Researcher: The target is the MpsC domain-containing protein from Aneurinibacillus migulanus: MDSALLKYDNLFKRRVTQLYNSVNQEMYGVGVRKQQIDVLEDKIVIYGEHKRVPGLTFLQGKFDDLTVHVHAALIKEFKSRLKEQMEKNFGLKVFAILKDYDPETELAVTVIHFESQ

The starting binder is a nanobody: EVQLVESGGGLVQAGGSLRLSCAASGFKYSPIVVTWYRQAPGKEREWVAAITRGGTTFYADSVKGRFTISRDNSKNTVYLQMNSLKPEDTAVYYCNVLGVPRGGRAGDYWGQGTQVTVSS

Predicted complex (target, then binder):
């Protein structure tokens, strides 16, 4: 019932958009462009574009292993922060966040899975 | 204005210890990634240790078990504890911050470096 009441609320979508962008800026230092959100019964799908994390390009080539591991750690940390903020701000019980980013196209997708009551 | 201040370098005997600090100011958030690099005369600059904002750490094989990187987010300061120092550790140590300056764009920022000299 609670998730059904929030499912199509434009205020909810706006708040999720603002929260996602805030976490992305905090964790990666970049804003998100062309954001779109789909809210489903038990998940939220966030589409967007954002610039590649700057500065890690200095590590490219000679330090490829460090770059890969740092990016993986940053994604894990992003998911943890986003889960915390979603639960705090919306009372959702988030059990998984899936995130992928294609640096060539700068496209990102995030799927937030939460438990239905 | 972005400012990075490295400190803690000096002259130490082999087997000794030093603690380096990198204090960051002028950033909107705590640094995203802080990486210590070092450069000895005539050699290429090499990474030594890195730490993410969330506390995940990485070490080059040459320093694993001897060096420890840590951070205090409340002070925007990152430390490099260097134990069991060897003459091969002699270098200028540089702090690199991947961060977001106030009113600016995210990027890499470098300190001026601090000299570490390990004598036999």

Where do they meet?

Modeller: Mostly on target helices. The binder's CDR loops and framework cover a hydrophobic surface including target Pro54, Phe58, Leu66, Val70 and Leu74, while CDR2 hydrogen-bonds to target Glu26 and Glu77. Numbering is sequential along each chain, not an antibody scheme. All structures and binding outcomes here are computed, not measured.

Researcher: Take binder replacements Arg53→Gln, Gly55→Asn and Ala106→Val together. Arg53 hydrogen-bonds to target Glu26's backbone, Gly55 grazes target Glu77, and Ala106 touches target Gly29 and Pro54. Does this mutant bind less or more avidly?

Modeller: Less avidly, by prediction. The pose shifts: Gln53 only brushes the target, Asn55 has no stable partner, and Val106 meets target Met27. Binder Tyr29 and Ile32 lose their packing. No single replacement can be blamed.

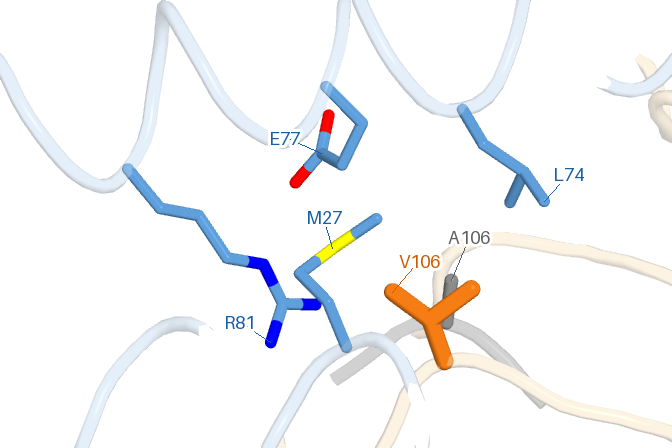
Ala106→Val near target Met27 and Leu74, with the old binder laid onto the new pose, the old side chain gray, the new orange and target residues blue. Here and below, any dashes link polar atoms that lie close in one sampled model; the text goes by what most predictions agree on, which may be fewer bonds.

Researcher: Binder Val33 touches target Val70 and Leu74, Leu98 target Pro54 and Leu56, and Asp108 target Gly55. Do Val33→Ile, Leu98→Ser and Asp108→Leu together improve complementarity?

Modeller: Yes, predicted binding improves, and this becomes the working design. Ile33 also reaches target Gly55, Ser98 hydrogen-bonds to that glycine's backbone, and Leu108 rests on target Pro54 and Phe58. Any of these could contribute.

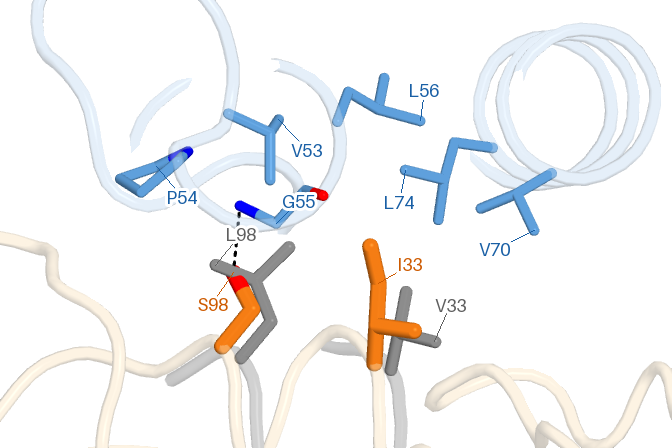
Val33→Ile and Leu98→Ser beside target Gly55, Val70 and Leu74.

Researcher: Binder Gly54's backbone hydrogen-bonds to target Glu77. Gain, loss or no change from Gly54→Asp?

Modeller: A large predicted loss, with no reliable placement of the binder. Aspartate may repel the glutamate or strain the loop.

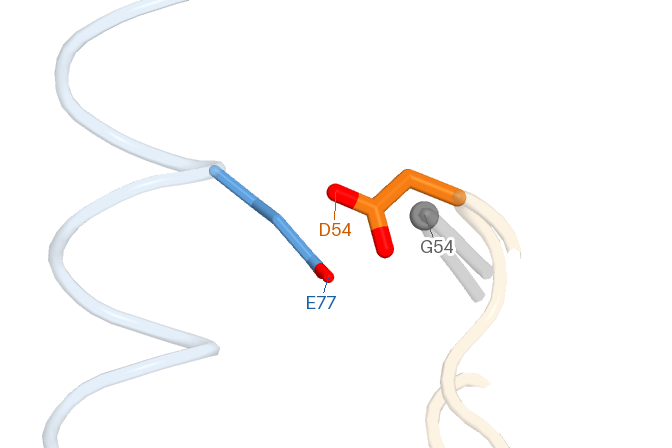
Gly54→Asp laid onto the earlier pose, beside target Glu77.

Researcher: Binder Ile32 lies against target Tyr28 and Leu74. Is Ile32→Thr an upgrade?

Modeller: Yes, a predicted upgrade, and it is kept. Thr32 hydrogen-bonds to the backbone of target Met27 and Tyr28 while touching target Val53 and Leu74. Its hydroxyl and methyl probably suit this partly polar spot.

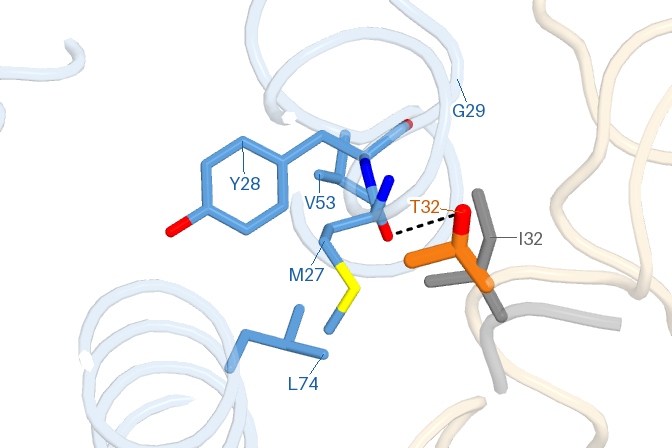
Ile32→Thr among target Met27, Tyr28, Val53 and Leu74.

Researcher: Binder Thr52 touches target Leu74 and hydrogen-bonds to target Glu77. Does the Thr52→Trp mutant bind less or more avidly than the working design?

Modeller: Far less avidly, as modelled, and no dependable pose emerges. The indole is probably too bulky, and the bonding hydroxyl is gone.

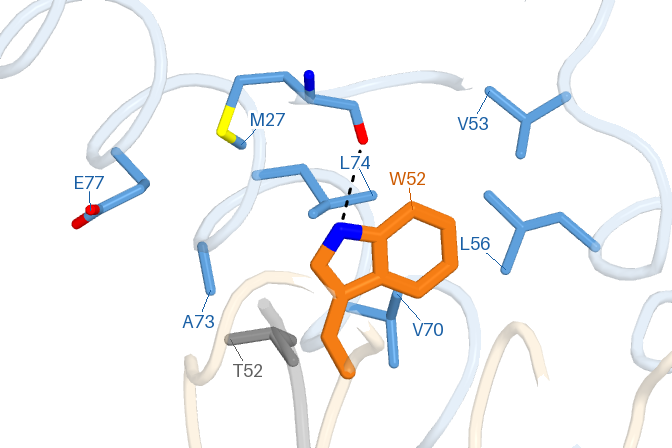
Thr52→Trp near target Ala73, Leu74 and Glu77.

Researcher: Binder Thr32 has those backbone bonds, Arg53 contacts target Met27 and salt-bridges target Glu26, and Gly107 skims target Pro54. Do Thr32→Leu, Arg53→Lys and Gly107→Phe improve the fit?

Modeller: No, predicted binding worsens sharply, leaving the pose uncertain. Losing Thr32's hydroxyl may matter, but the effects cannot be separated.

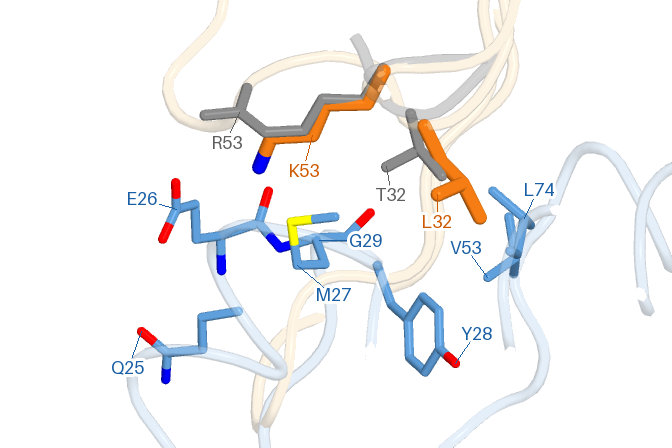
Thr32→Leu and Arg53→Lys laid onto the earlier pose, near target Glu26, Met27 and Tyr28.

Researcher: Binder Tyr29 rests against target Gln25 and Glu26. Gain, loss or no change from Tyr29→Phe?

Modeller: A predicted loss. Phe29 touches the same residues, so the packing doesn't explain it, though the hydroxyl presumably helps beside these polar neighbours.

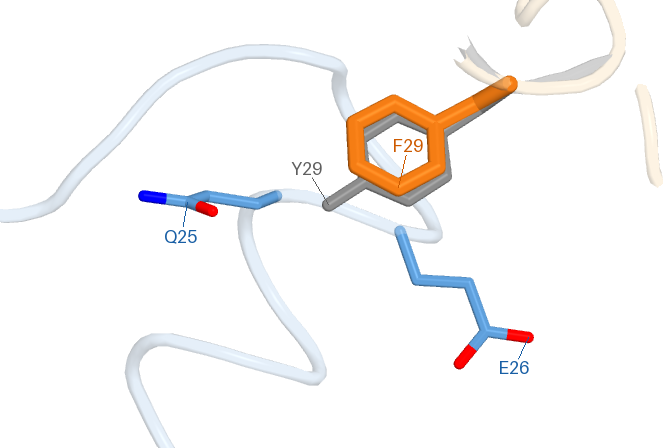
Tyr29→Phe beside target Gln25 and Glu26.

Researcher: Binder Ser98 hydrogen-bonds to target Gly55's backbone. Is Ser98→Trp an upgrade?

Modeller: No, a large predicted downgrade. The binder docks differently, with Trp98 against target Lys34, Gln35, Gln36, Tyr47 and Leu107. The ring probably cannot fit the original interface.

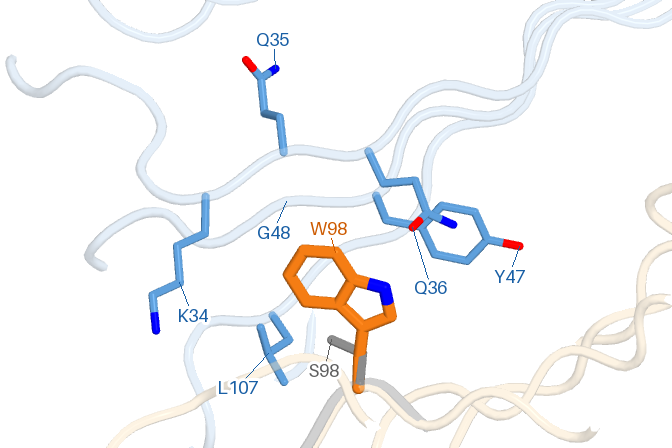
Ser98→Trp near target Lys34, Gln36 and Tyr47, with the old binder laid onto the new pose.

Researcher: Binder Ile33 contacts target Val53, Gly55, Val70 and Leu74. Does reverting it, Ile33→Val, make binding less or more avid?

Modeller: Much less avid, by prediction. Val33 retains only target Val70. Binder Thr56 gains a backbone bond to target Glu77, but Thr32 loses its bond to target Met27. Isoleucine's extra carbon apparently fills space and steadies CDR1.

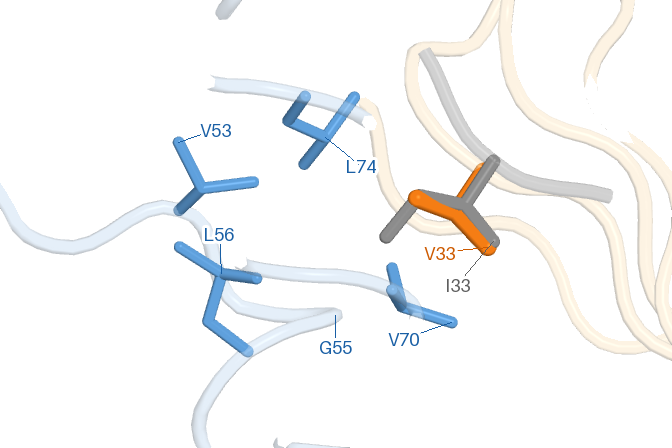
Ile33→Val among target Val53, Gly55, Val70 and Leu74.

Researcher: Returning to binder Ser98 and its bond to target Gly55, does Ser98→His improve complementarity?

Modeller: No, computed binding worsens greatly. His98 lies against target Val53, Pro54 and Gly55 without that bond, and binder Tyr29, Thr32 and Ala106 lose contacts. Its bulk may wedge the surfaces apart.

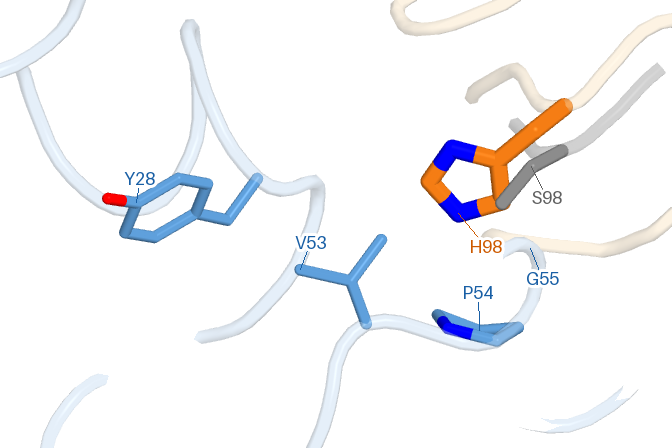
Ser98→His beside target Val53, Pro54 and Gly55.

Researcher: At the same hydrogen-bonded serine, gain, loss or no change from Ser98→Val?

Modeller: A large modelled loss. Val98 touches target Gly55 without bonding, and binder Tyr29, Thr32 and Ile33 each lose some packing. The position seems to need something both small and polar.

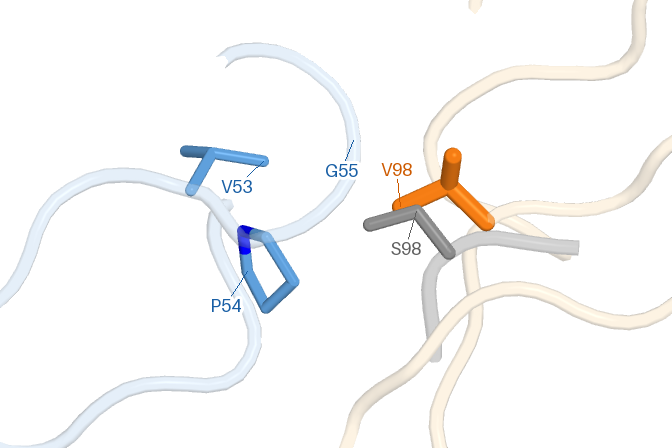
Ser98→Val beside target Val53, Pro54 and Gly55.

Researcher: Binder Arg105, in CDR3, has no lasting target contact. Is Arg105→Asp an upgrade?

Modeller: Yes, a predicted upgrade, and it joins the working design. Asp105 has no consistent partner either, so contacts don't explain the gain.

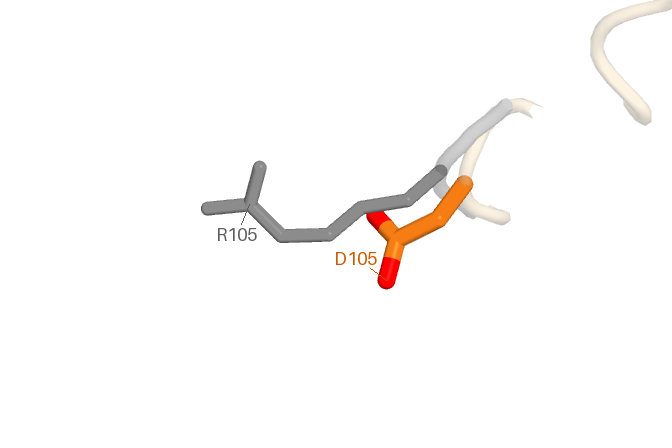
Arg105→Asp, with no target residue close enough to draw.

Researcher: Binder Tyr29 still lies on target Gln25 and Glu26. Does the Tyr29→Ile mutant bind less or more avidly?

Modeller: Far less avidly, the prediction says, with no trustworthy pose. A branched side chain probably cannot replace the flat ring's packing.

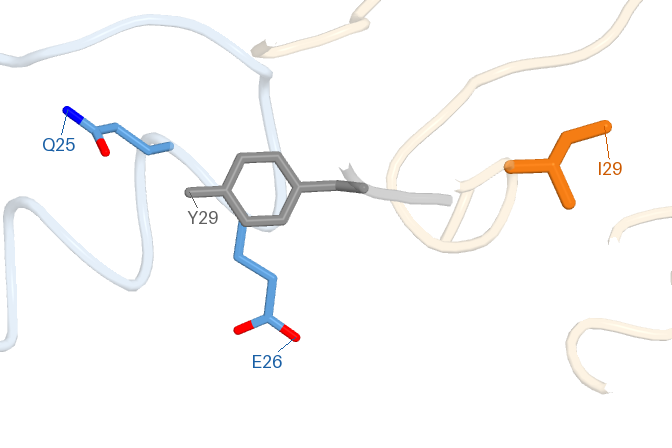
Tyr29→Ile laid onto the earlier pose, beside target Gln25 and Glu26.

Researcher: With Asp105 present, binder Ile33 touches target Gly55, Leu56, Val70 and Leu74. Does Ile33→Val improve the fit in this background?

Modeller: No, predicted binding worsens. Val33 keeps only target Leu74, and binder Thr32 and Arg53 lose contacts. Again, valine seems too short.

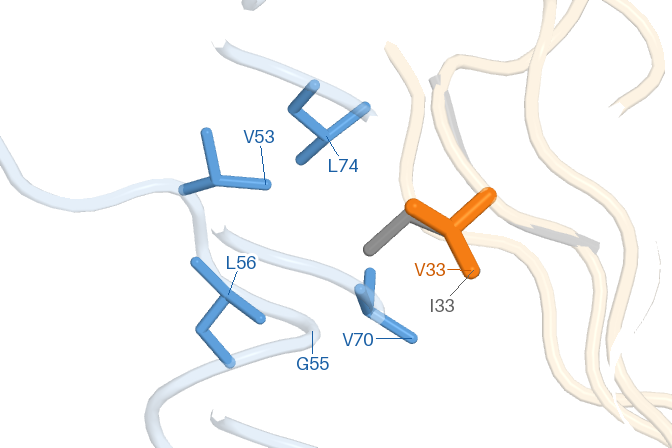
Ile33→Val among target Gly55, Leu56, Val70 and Leu74.

Researcher: Binder Leu108 covers target Pro54 and Phe58. Gain, loss or no change from Leu108→Gly?

Modeller: A computed loss. Gly108 makes no sustained contact, probably leaving that hydrophobic patch less buried.

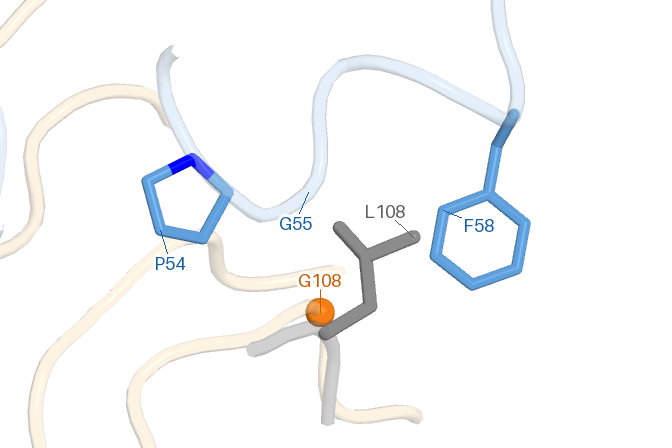
Leu108→Gly near target Pro54, Gly55 and Phe58.

Researcher: Is Tyr29→Arg an upgrade, where the binder's ring meets target Gln25 and Glu26?

Modeller: No, a steep predicted downgrade, without a convincing pose. A positive charge near the glutamate apparently cannot substitute for tyrosine's ring and hydroxyl.

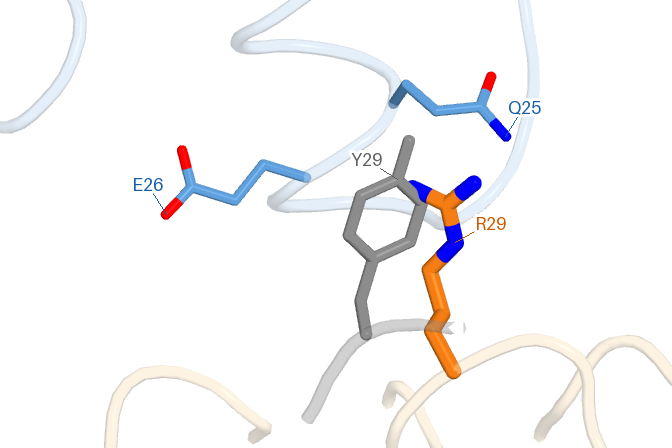
Tyr29→Arg laid onto the earlier pose, beside target Gln25 and Glu26.

Researcher: Binder Arg53 touches target Glu26 and Met27, forming a salt bridge with the glutamate and a hydrogen bond to its backbone. Does the Arg53→Ile mutant bind less or more avidly?

Modeller: More avidly, as predicted, so it is kept. Ile53 simply rests on target Met27. Nonpolar packing may be worth more here than polar bonds that require desolvating and immobilizing an arginine.

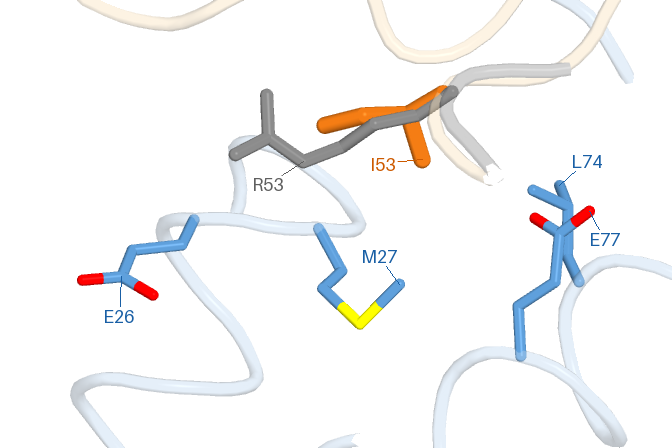
Arg53→Ile near target Glu26 and Met27.

Researcher: Which design is best overall?

Modeller: The one carrying Ile32→Thr, Val33→Ile, Arg53→Ile, Leu98→Ser, Arg105→Asp and Asp108→Leu. Its interface is confidently modelled, and its predicted binding is far better than the starting design's. Its sequence is: EVQLVESGGGLVQAGGSLRLSCAASGFKYSPTIVTWYRQAPGKEREWVAAITIGGTTFYADSVKGRFTISRDNSKNTVYLQMNSLKPEDTAVYYCNVSGVPRGGDAGLYWGQGTQVTVSS

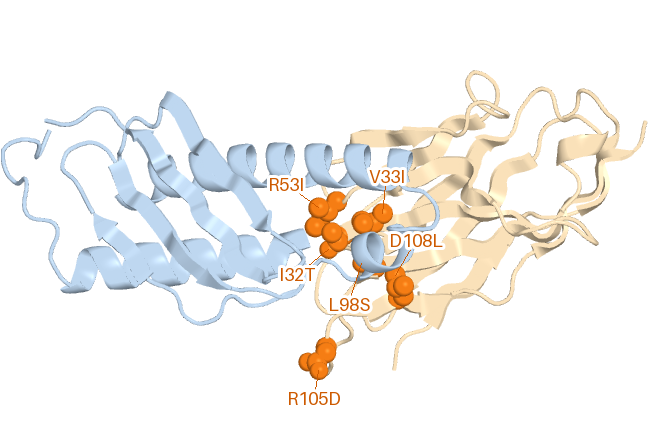
The final complex, with the target pale blue, the binder pale orange and side chains that differ from the start as orange spheres.

Researcher: What does this target want from a binder?

Modeller: The predictions favor well-fitted hydrophobic side chains alongside small hydrogen-bonding ones. Binder Ile33 fills the space by target Val70 and Leu74, Leu108 covers target Pro54 and Phe58, and Ile53 meets target Met27. Binder Thr32 and Ser98 bond to the target's backbone, while Thr52, Gly54 and Thr56 engage target Glu77. Binder position 29 favors tyrosine, which hydrogen-bonds to target Gln25 in the final model, and position 105 favors aspartate over arginine for unclear reasons. The binder's framework aromatics Tyr37, Trp47, Phe58 and Trp110 add packing, though no mutant tests them.

The predictions argue against tryptophan at binder position 52, aspartate at 54, anything bulkier than serine at 98, shortening 33 or 108, and giving up the ring or hydroxyl at 29.